Client: My target is a SnoaL-like domain-containing protein from Pseudomonadota. The site mixes aromatic and aliphatic side chains with acidic ones, so a binder has to cover greasy surface without stranding charges. How does a minibinder manage that?

The target sequence is: MPFTGPIEDRTAIRELMDTHAHGVMALDAELWGSIWAEDAYWELPEYPDLGGFSGKAAIVAGWVESMKYYGLDNCTKQMVYFMQPGSIEVEGDTAKAVAYTIEIFDDPGSGKRIHATGRYDDELRRIDGAWKFTRRSYRTVFAD

The starting binder, 66 residues long, is: MRKLTDEQKGALWVVLKHFSLTDILKKLKDKDDVDEIRELVEEYLPKDTDEETIDAIVDFLKEKKQ

Folding the sequences together gives this model.
């Protein structure tokens, strides 16, 4: 079963995914940062020598820099960022999830319209009554 | 191995997620000259990317290629 555990927990986790996407499109670093546990890890496992971002502060710093490459700092066009859960499996105060992303933006270097689809494999914990991502591992499905 | 700062990783992260570092790595297989590698990296990064970040990314990709 791709969706297991209490509905309230699964809804909260779905909203973290929605908040990830909304924080990107709103350019809201504080909101986007709020989805992460303080000791979270954000990584691209396809590139293990790069290493991930360890801890919320590093994750937010890396993300803020990355937004320049989506052209959002001085671009009139809004990027598209959608995230759809594939599975959410809750067990007590921990959870695992899979989510798929669609990202459409204009490359600031070339001006080419980029369409990217990715997959997150996630780990989450309930911390002080709130769900947070403790690990997000992104893999590219398509990019063109 | 050169360690990237969080900001330098952020700059490279978008390229790796969206652009097809598969395409970049394919193009890099045919290039051994540092200037050619740098030219390719600069194609994928914004024009206002600072030189230290470009240098770090070029060094990282050179090491990964080898």
């Amino acid at each position: 079963m791709p969706f297991t555990g209490p509905i309230e927990d699964r809804t909260a986790i779905r909203e973290l995914m929605d908040t990830h996407a909304h924080g990107v499109m709103a350019l809201d670093a504080e909101l986007w940062g709020s989805i992460w546990a303080e000791d979270a890890y954000w990584e691209l496992p396809e590139y293990p020598d790069l290493g991930g971002f360890s801890g919320k502060a590093a994750i937010v710093a890396g993300w803020v820099e990355s937004m320049k490459y989506y052209g959002l700092d001085n671009c009139t066009k809004q990027m598209v960022y959608f995230m759809q859960p594939g599975s959410i499996e809750v067990e007590g105060d921990t959870a695992k999830a899979v989510a798929y992303t669609i990202e459409i933006f204009d490359d600031p270097g070339s001006g080419k319209r980029i369409h990217a689809t990715g997959r997150y494999d996630d780990e989450l914990r309930r911390i002080d009554g709130a769900w947070k991502f403790t690990r997000r591992s992104y893999r590219t499905v398509f990019a063109d | 191995m050169r360690k990237l700062t969080d900001e330098q990783k952020g700059a490279l992260w978008v390229v790796l997620k969206h652009f097809s570092l598969t395409d970049i790595l394919k193009k890099l297989k045919d290039k051994d000259d540092v200037d050619e590698i740098r030219e390719l990296v600069e194609e994928y990064l914004p024009k206002d990317t600072d030189e230290e970040t470009i240098d770090a990314i070029v060094d990282f990709l050179k090491e990964k290629k080898q």

Consultant: The starting design has no convincing predicted placement on the target. All structures and binding effects here come from a prediction model, so they are informed guesses rather than measurements.

Client: What does the mutant M1S/E7K do?

Consultant: Predicted binding is improved, and this becomes the best design so far. The binder now settles into a defined position. Its Ser1 makes no lasting contact, while Lys7, in its first helix, grazes target Glu65. Replacing an acid with a base there may relieve repulsion, though the two swaps aren't separated.

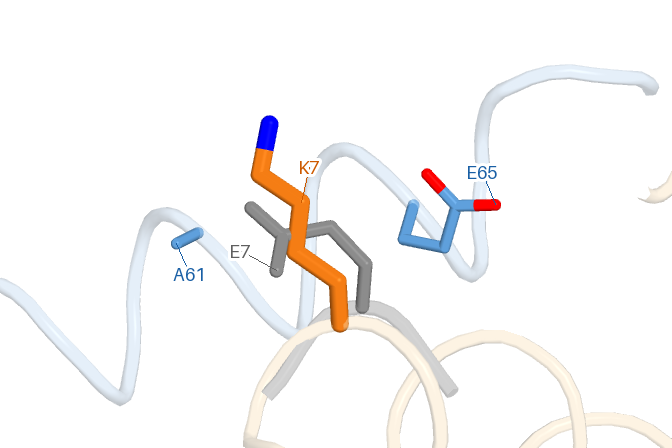
E7K near target Ala61 and Glu65, with the old side chain gray, the new one orange and target residues blue. In every panel, a dashed line is a polar contact in that particular model; a bond that most other predictions lack is treated as absent in the text.

Client: Building on that, what about K7R/L16R?

Consultant: The predicted effect is negative, and the binder's placement becomes uncertain. Binder Leu16, also in the first helix, lies against target Leu44 and Tyr47 and makes a backbone hydrogen bond to that tyrosine. Arginine would bring charge into this greasy patch, which seems a likelier problem than exchanging one base for another at position 7.

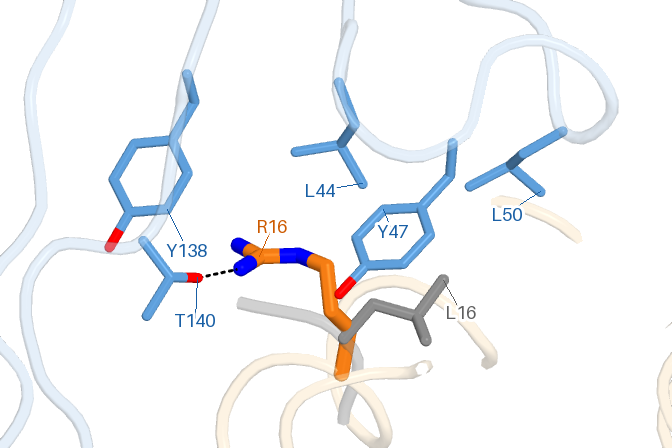
L16R with target Leu44, Tyr47, Leu50, Tyr138 and Thr140.

Client: And G10Q/W13L?

Consultant: Predicted affinity falls sharply, and no reliable arrangement remains. Binder Trp13 nestles among target Trp42, Glu43, Leu44, Leu50, Gly52 and Phe53, a space leucine probably can't fill. Binder Gly10, a helical turn earlier, skims target Phe53, Gly62, Glu65 and Ser66, where glutamine may not fit. Either swap could be responsible.

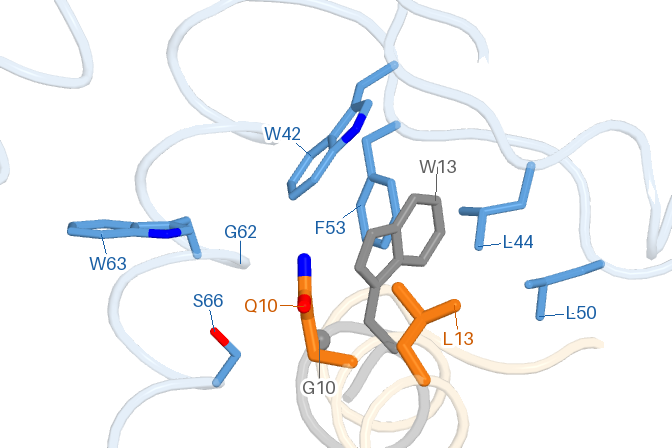
W13L and G10Q with target Trp42, Leu44, Leu50, Phe53, Gly62, Trp63 and Ser66.

Client: How does P46V/F60H fare?

Consultant: Predicted binding is essentially unchanged, so neither swap is kept. In a binder loop, Val46 rests against target Tyr69 just as proline does. In the fourth helix, Phe60 leans on target Asp49 and Leu50, whereas histidine only brushes Asp49. Binder Trp13 trades target Glu43 and Phe53 for Ser66, and binder Asp6 leaves Phe53. The interface seems to absorb these shifts.

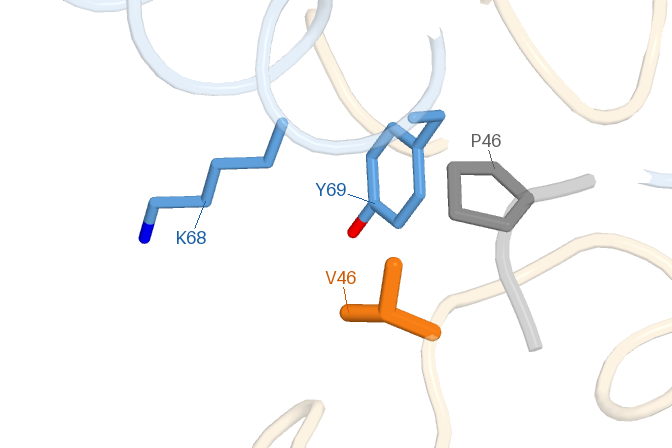
P46V beside target Lys68 and Tyr69.

Client: What happens with W13F/H18S?

Consultant: It is expected to reduce affinity, and the model no longer places the binder dependably. Phenylalanine keeps an aromatic ring at binder position 13 but covers less surface. Binder His18, late in the first helix, hydrogen-bonds to target Glu103 and touches Phe105 and Ala116, which serine may be too short to do. Shrinking both plausibly weakens two footholds at once.

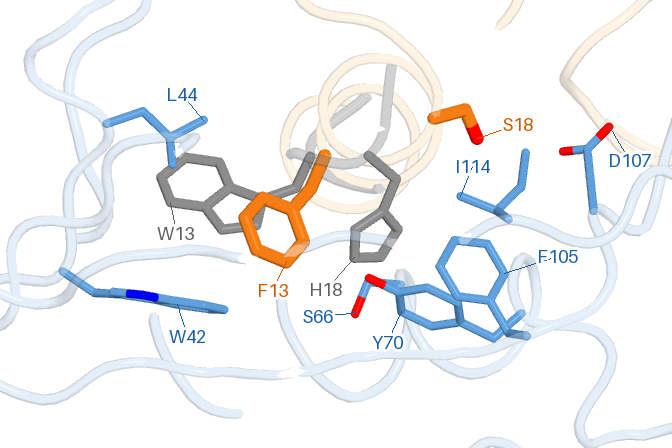
W13F and H18S with target Trp42, Leu44, Ser66, Tyr70, Phe105, Asp107 and Ile114.

Client: What about G10L/L16Q?

Consultant: The predicted effect is strongly negative, with no well-defined complex. Leucine adds bulk where binder Gly10 passes close to the target helix bearing Gly62 and Ser66. Glutamine puts a polar amide where binder Leu16 meets target Leu44 and Tyr47. Crowding and lost hydrophobic contact are both reasonable explanations.

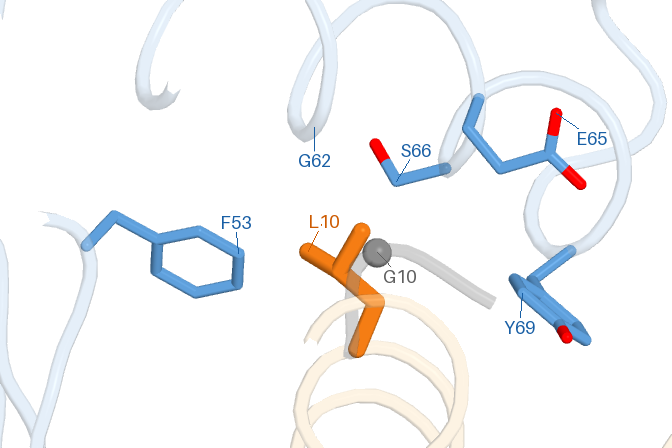
G10L with target Phe53, Gly62, Glu65, Ser66 and Tyr69.

Client: How about V14A/H18I?

Consultant: Predicted affinity stays about level, and the best design so far stands. In the first helix, binder Val14 touches target Ser66 and Tyr70, while alanine keeps only Ser66. Binder Ile18 gives up histidine's hydrogen bond to target Glu103 but lies against Tyr70 and Phe105, perhaps compensating. Binder Trp13 also loses target Leu50, and binder Lys17 its backbone bond to target Thr140. These hydrogen bonds appear dispensable here.

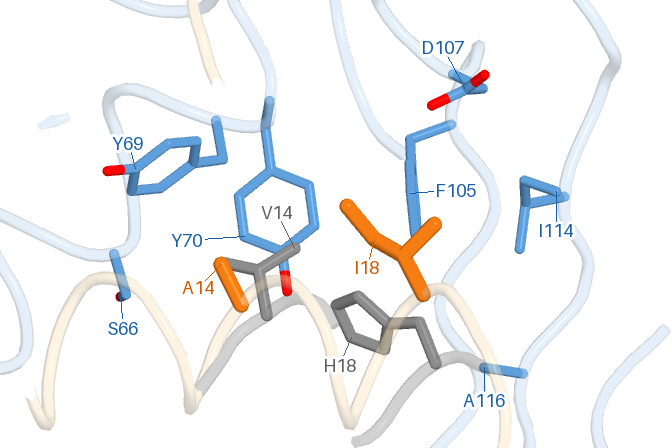
H18I and V14A with target Ser66, Tyr69, Tyr70, Phe105, Asp107, Ile114 and Ala116.

Client: And D6I/A11K?

Consultant: The predicted effect is roughly neutral, so these aren't carried forward. Binder Asp6, early in the first helix, touches target Phe53, and isoleucine extends that to Ala58 and Ala61. Binder Lys11 forms a salt bridge with target Glu65, which alanine merely grazes. Added contacts needn't pay off, perhaps because an exposed salt bridge competes with water.

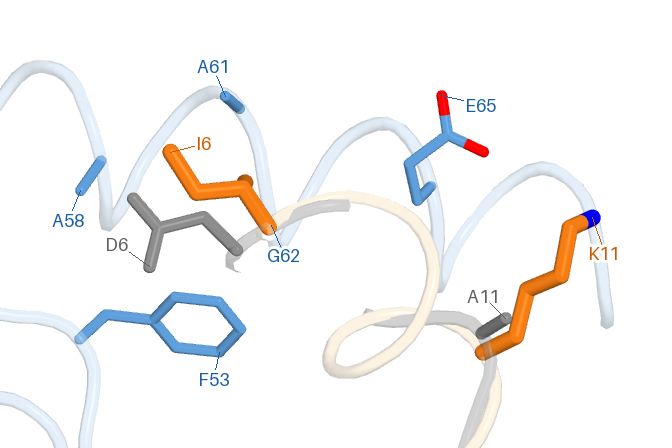
D6I and A11K with target Phe53, Ala58, Ala61, Gly62 and Glu65.

Client: What does K7H/K17G do?

Consultant: It is expected to hurt considerably, and the binding arrangement becomes unclear. Binder Lys17 forms a salt bridge with target Glu103, lies along Tyr138 and makes that backbone bond to Thr140. Glycine removes the side chain and tends to loosen a helix. That looks more costly than histidine replacing binder Lys7 beside target Glu65, but the pair can't prove it.

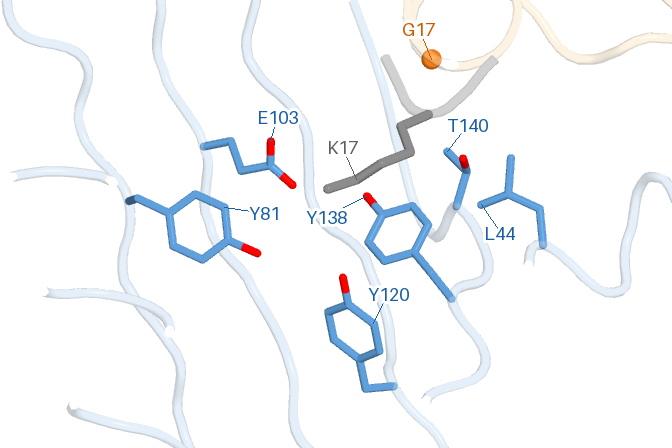
K17G with target Leu44, Tyr81, Glu103, Tyr120, Tyr138 and Thr140.

Client: What about L16I/S20G?

Consultant: Predicted affinity rises substantially, and this becomes the best design so far. Binder position 16 stays hydrophobic, but isoleucine meets target Tyr47 and Leu50 instead of Leu44 and Tyr47, without the backbone bond. In the loop after the first helix, Ser20 has no persistent partner, while glycine brushes target Tyr47. Binder His18 loses its bond to target Glu103 and its contact with Ala116. Glycine may ease the turn and isoleucine may fit more snugly, but the contacts don't clearly explain so large a gain, and neither swap can take sole credit.

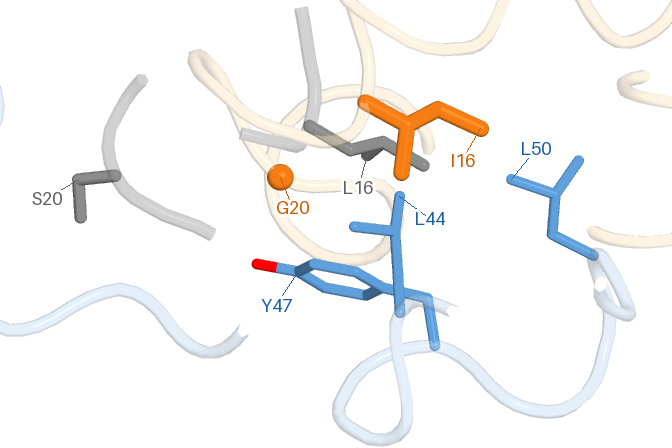
L16I and S20G with target Leu44, Tyr47 and Leu50.

Client: From that new design, what does H18F/Y44R do?

Consultant: Predicted binding is greatly reduced. Binder His18 now hydrogen-bonds to target Tyr70 and touches Phe105. Phenylalanine keeps touching both and adds Ile114, but cannot make the bond. In the binder's third helix, Tyr44 skims target Tyr69, and arginine skims Asp107 as well. Binder Lys64 gains a salt bridge to target Asp49, yet binder Trp13, Val15 and Ile16 lose target Gly52, Tyr69 and Leu50, respectively. The larger ring may be nudging the first helix out of place.

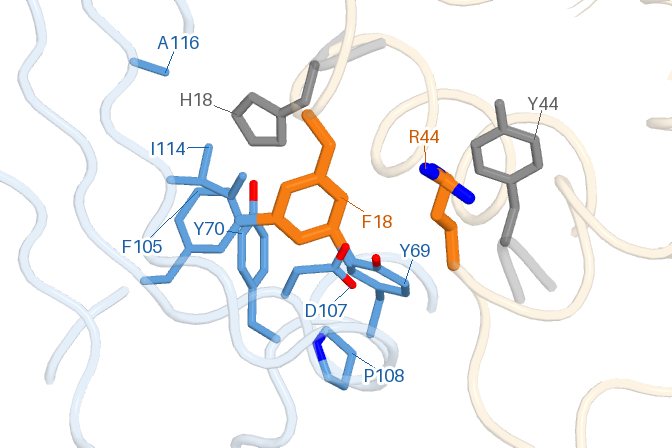
H18F and Y44R with target Tyr69, Tyr70, Phe105, Asp107, Pro108, Ile114 and Ala116.

Client: And V15L/L21K?

Consultant: Predicted affinity falls steeply. Binder Val15, in the first helix, rests on target Tyr69, and Leu21, in the second, rests on target Tyr47. Neither replacement holds a contact. Binder Leu12 picks up target Leu50, but Trp13 loses it and Gly52, and binder Lys17 leaves target Leu44. Losing hydrophobic support at both tyrosines may unsettle the interface.

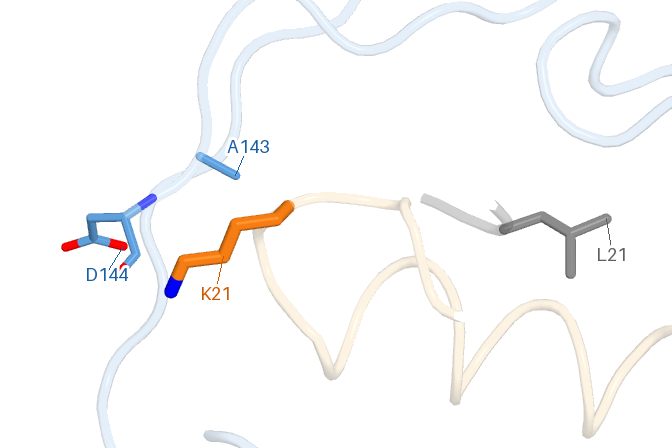
L21K, with the old binder overlaid on the new pose, and target Ala143 and Asp144.

Client: How does G10F/L12R fare?

Consultant: The predicted effect is severely negative, and the binder has no trustworthy placement. Arginine puts a charge where binder Leu12 lightly touches target Leu50. Phenylalanine puts a large ring in the narrow gap at binder Gly10. Glutamine, leucine and phenylalanine there all accompany large losses, which suggests a lack of room, though each comes with a second swap.

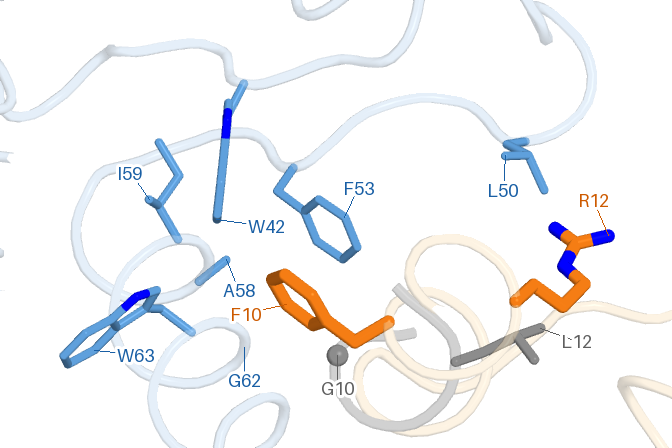
G10F and L12R with target Trp42, Leu50, Phe53, Ala58, Ile59, Gly62 and Trp63.

Client: What about R2K/H18F?

Consultant: It is expected to reduce affinity markedly. Binder position 2, in the opening loop, stays clear of the target with either base, so suspicion falls on Phe18. It touches target Tyr70, Glu103, Phe105 and Ala116 but lacks the bond to Tyr70. Binder Val15 and Ile16 again lose target Tyr69 and Leu50, and new contacts from binder Leu12 and Lys64 don't appear to compensate.

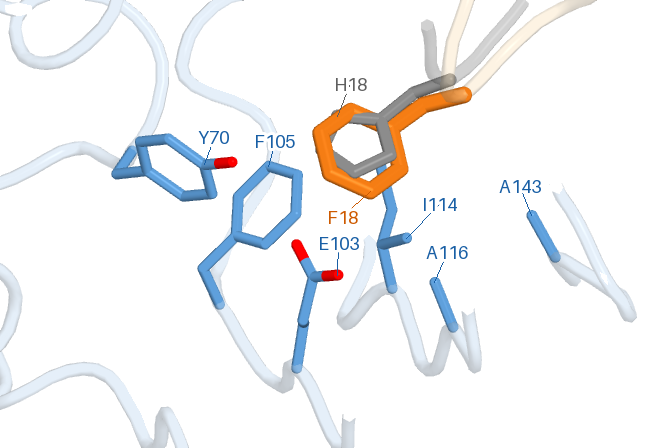
H18F with target Tyr70, Glu103, Phe105, Ile114, Ala116 and Ala143.

Client: And H18F/E52K?

Consultant: Predicted binding is much reduced. Binder position 52, in the fourth helix, doesn't engage the target with either charge. Binder Phe18 meets target Tyr70, Phe105 and Ala116, while binder Trp13 and Lys17 lose target Gly52 and Leu44. With different partner swaps giving the same result, H18F is the likely cause. Isoleucine is tolerated there in the earlier design, so the ring's size or shape may matter as well as the missing hydrogen bond.

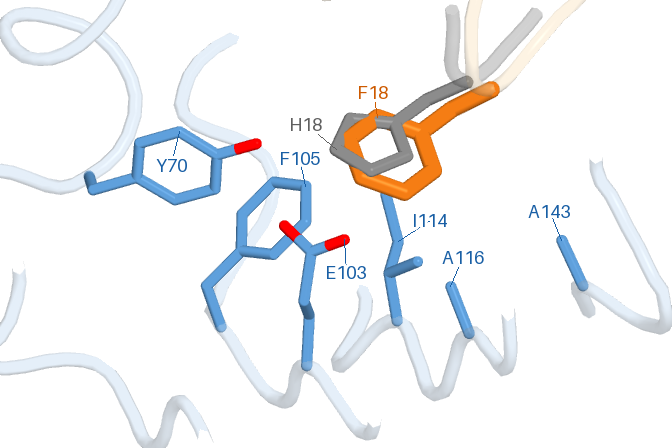
H18F among target Tyr70, Glu103, Phe105, Ile114, Ala116 and Ala143.

Client: What does L21I/K64Q do?

Consultant: The predicted effect is heavily negative. Binder Ile21 still lies against target Tyr47, as leucine does. In the fourth helix, Lys64 rests on target Asp49, which glutamine only grazes, and binder His18 regains its bond to target Glu103. Losing a positive charge near an acid could matter, but these small shifts don't explain the size of the loss.

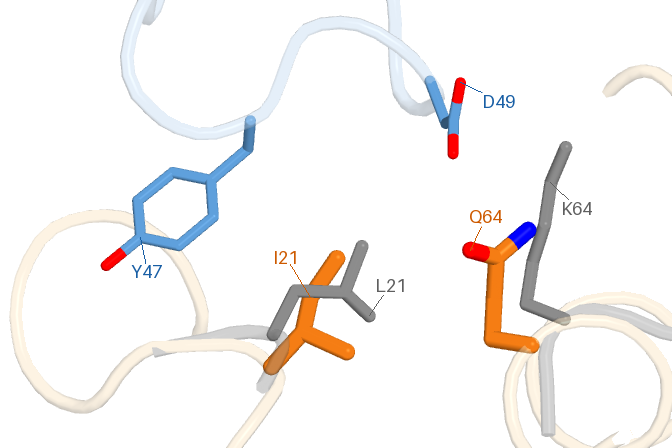
L21I and K64Q with target Tyr47 and Asp49.

Client: How about L21K/F60W?

Consultant: Predicted affinity drops a long way. Binder Lys21 keeps leucine's contact with target Tyr47 and adds a backbone hydrogen bond to it. Binder Trp60 touches target Leu50, as phenylalanine does. Binder Leu12 gains target Leu50, but Trp13, Val15 and Ile16 lose target Gly52, Tyr69 and Leu50, respectively. Either swap may be disturbing how the first helix sits.

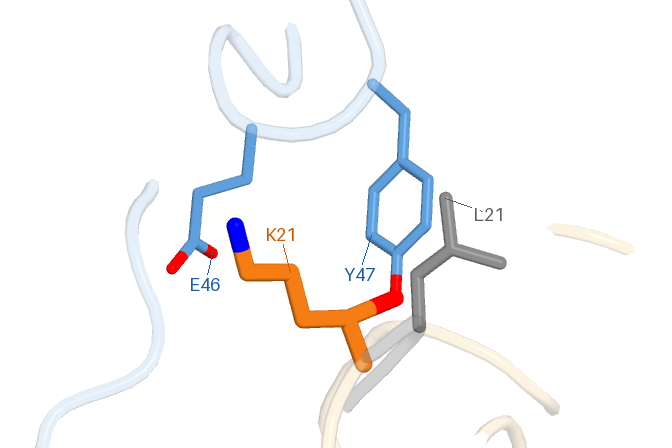
L21K, with the old binder overlaid on the new pose, and target Glu46 and Tyr47.

Client: And K7A/L21K?

Consultant: It is expected to hurt a great deal. Binder Ala7 still touches target Glu65, without lysine's charge. Binder Lys21 stays against target Tyr47 and hydrogen-bonds to Thr140. Binder Ala11, His18 and Phe19 gain contacts, but Asp6 loses target Phe53, and Lys9 and Trp13 lose target Leu50. Every mutant with L21K fares badly, suggesting that lysine is a poor substitute for leucine's hydrophobic shape, whatever bonds it adds.

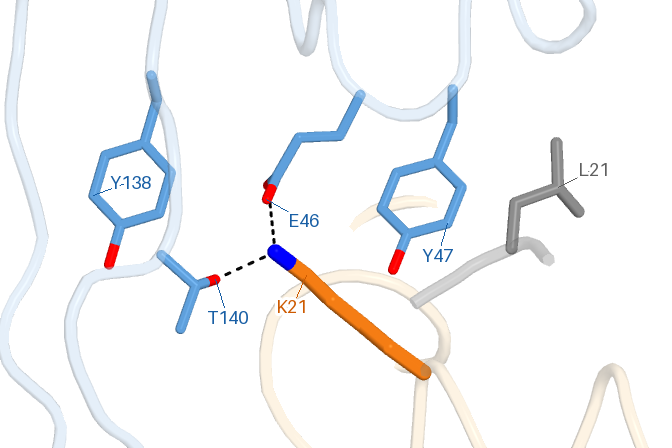
L21K, with the old binder overlaid on the new pose, and target Glu46, Tyr47, Tyr138 and Thr140.

Client: Which design comes out best overall?

Consultant: The one carrying M1S/E7K/L16I/S20G. Its predicted binding is greatly improved over the start, and its interface is modelled with confidence.

Its sequence is: SRKLTDKQKGALWVVIKHFGLTDILKKLKDKDDVDEIRELVEEYLPKDTDEETIDAIVDFLKEKKQ

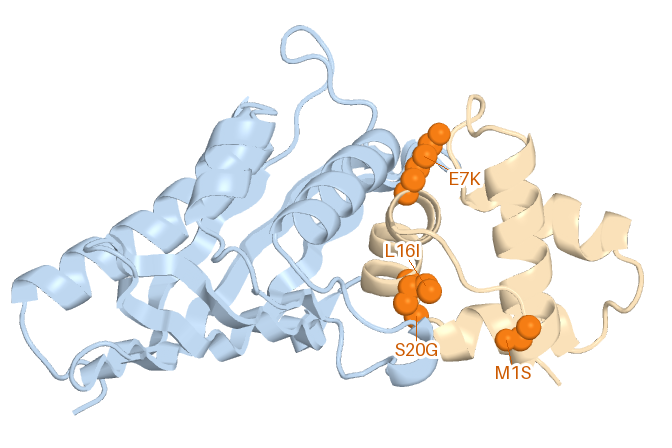
The final complex, with the target pale blue, the binder pale orange and side chains that differ from the start as orange spheres.

Client: So what does this target want from a binder?

Consultant: The predictions favor one helix carrying most of the interface. Binder Trp13 supplies a large aromatic group to the hollow around target Trp42, Leu44, Leu50 and Phe53, and Gly10 allows a close approach. Binder Ile16 and Leu21 provide aliphatic cover for target Tyr47, with Gly20 in the turn between them, while Val14, Val15 and Phe19 meet target Tyr69. Binder Lys17 pairs with target Glu103, and Lys7 and Lys64 sit by target Glu65 and Asp49. At binder position 18, histidine suits target Tyr70 and Phe105.

The predictions disfavor added bulk at binder position 10, smaller side chains at 13, polar or charged ones at 16, glycine at 17, phenylalanine at 18 and lysine at 21. Because the swaps come in pairs, these preferences are inferences, firmest where the same change recurs with different partners. Extra contacts alone don't raise predicted affinity, and the models seem to favor keeping the first helix seated in its hydrophobic patch.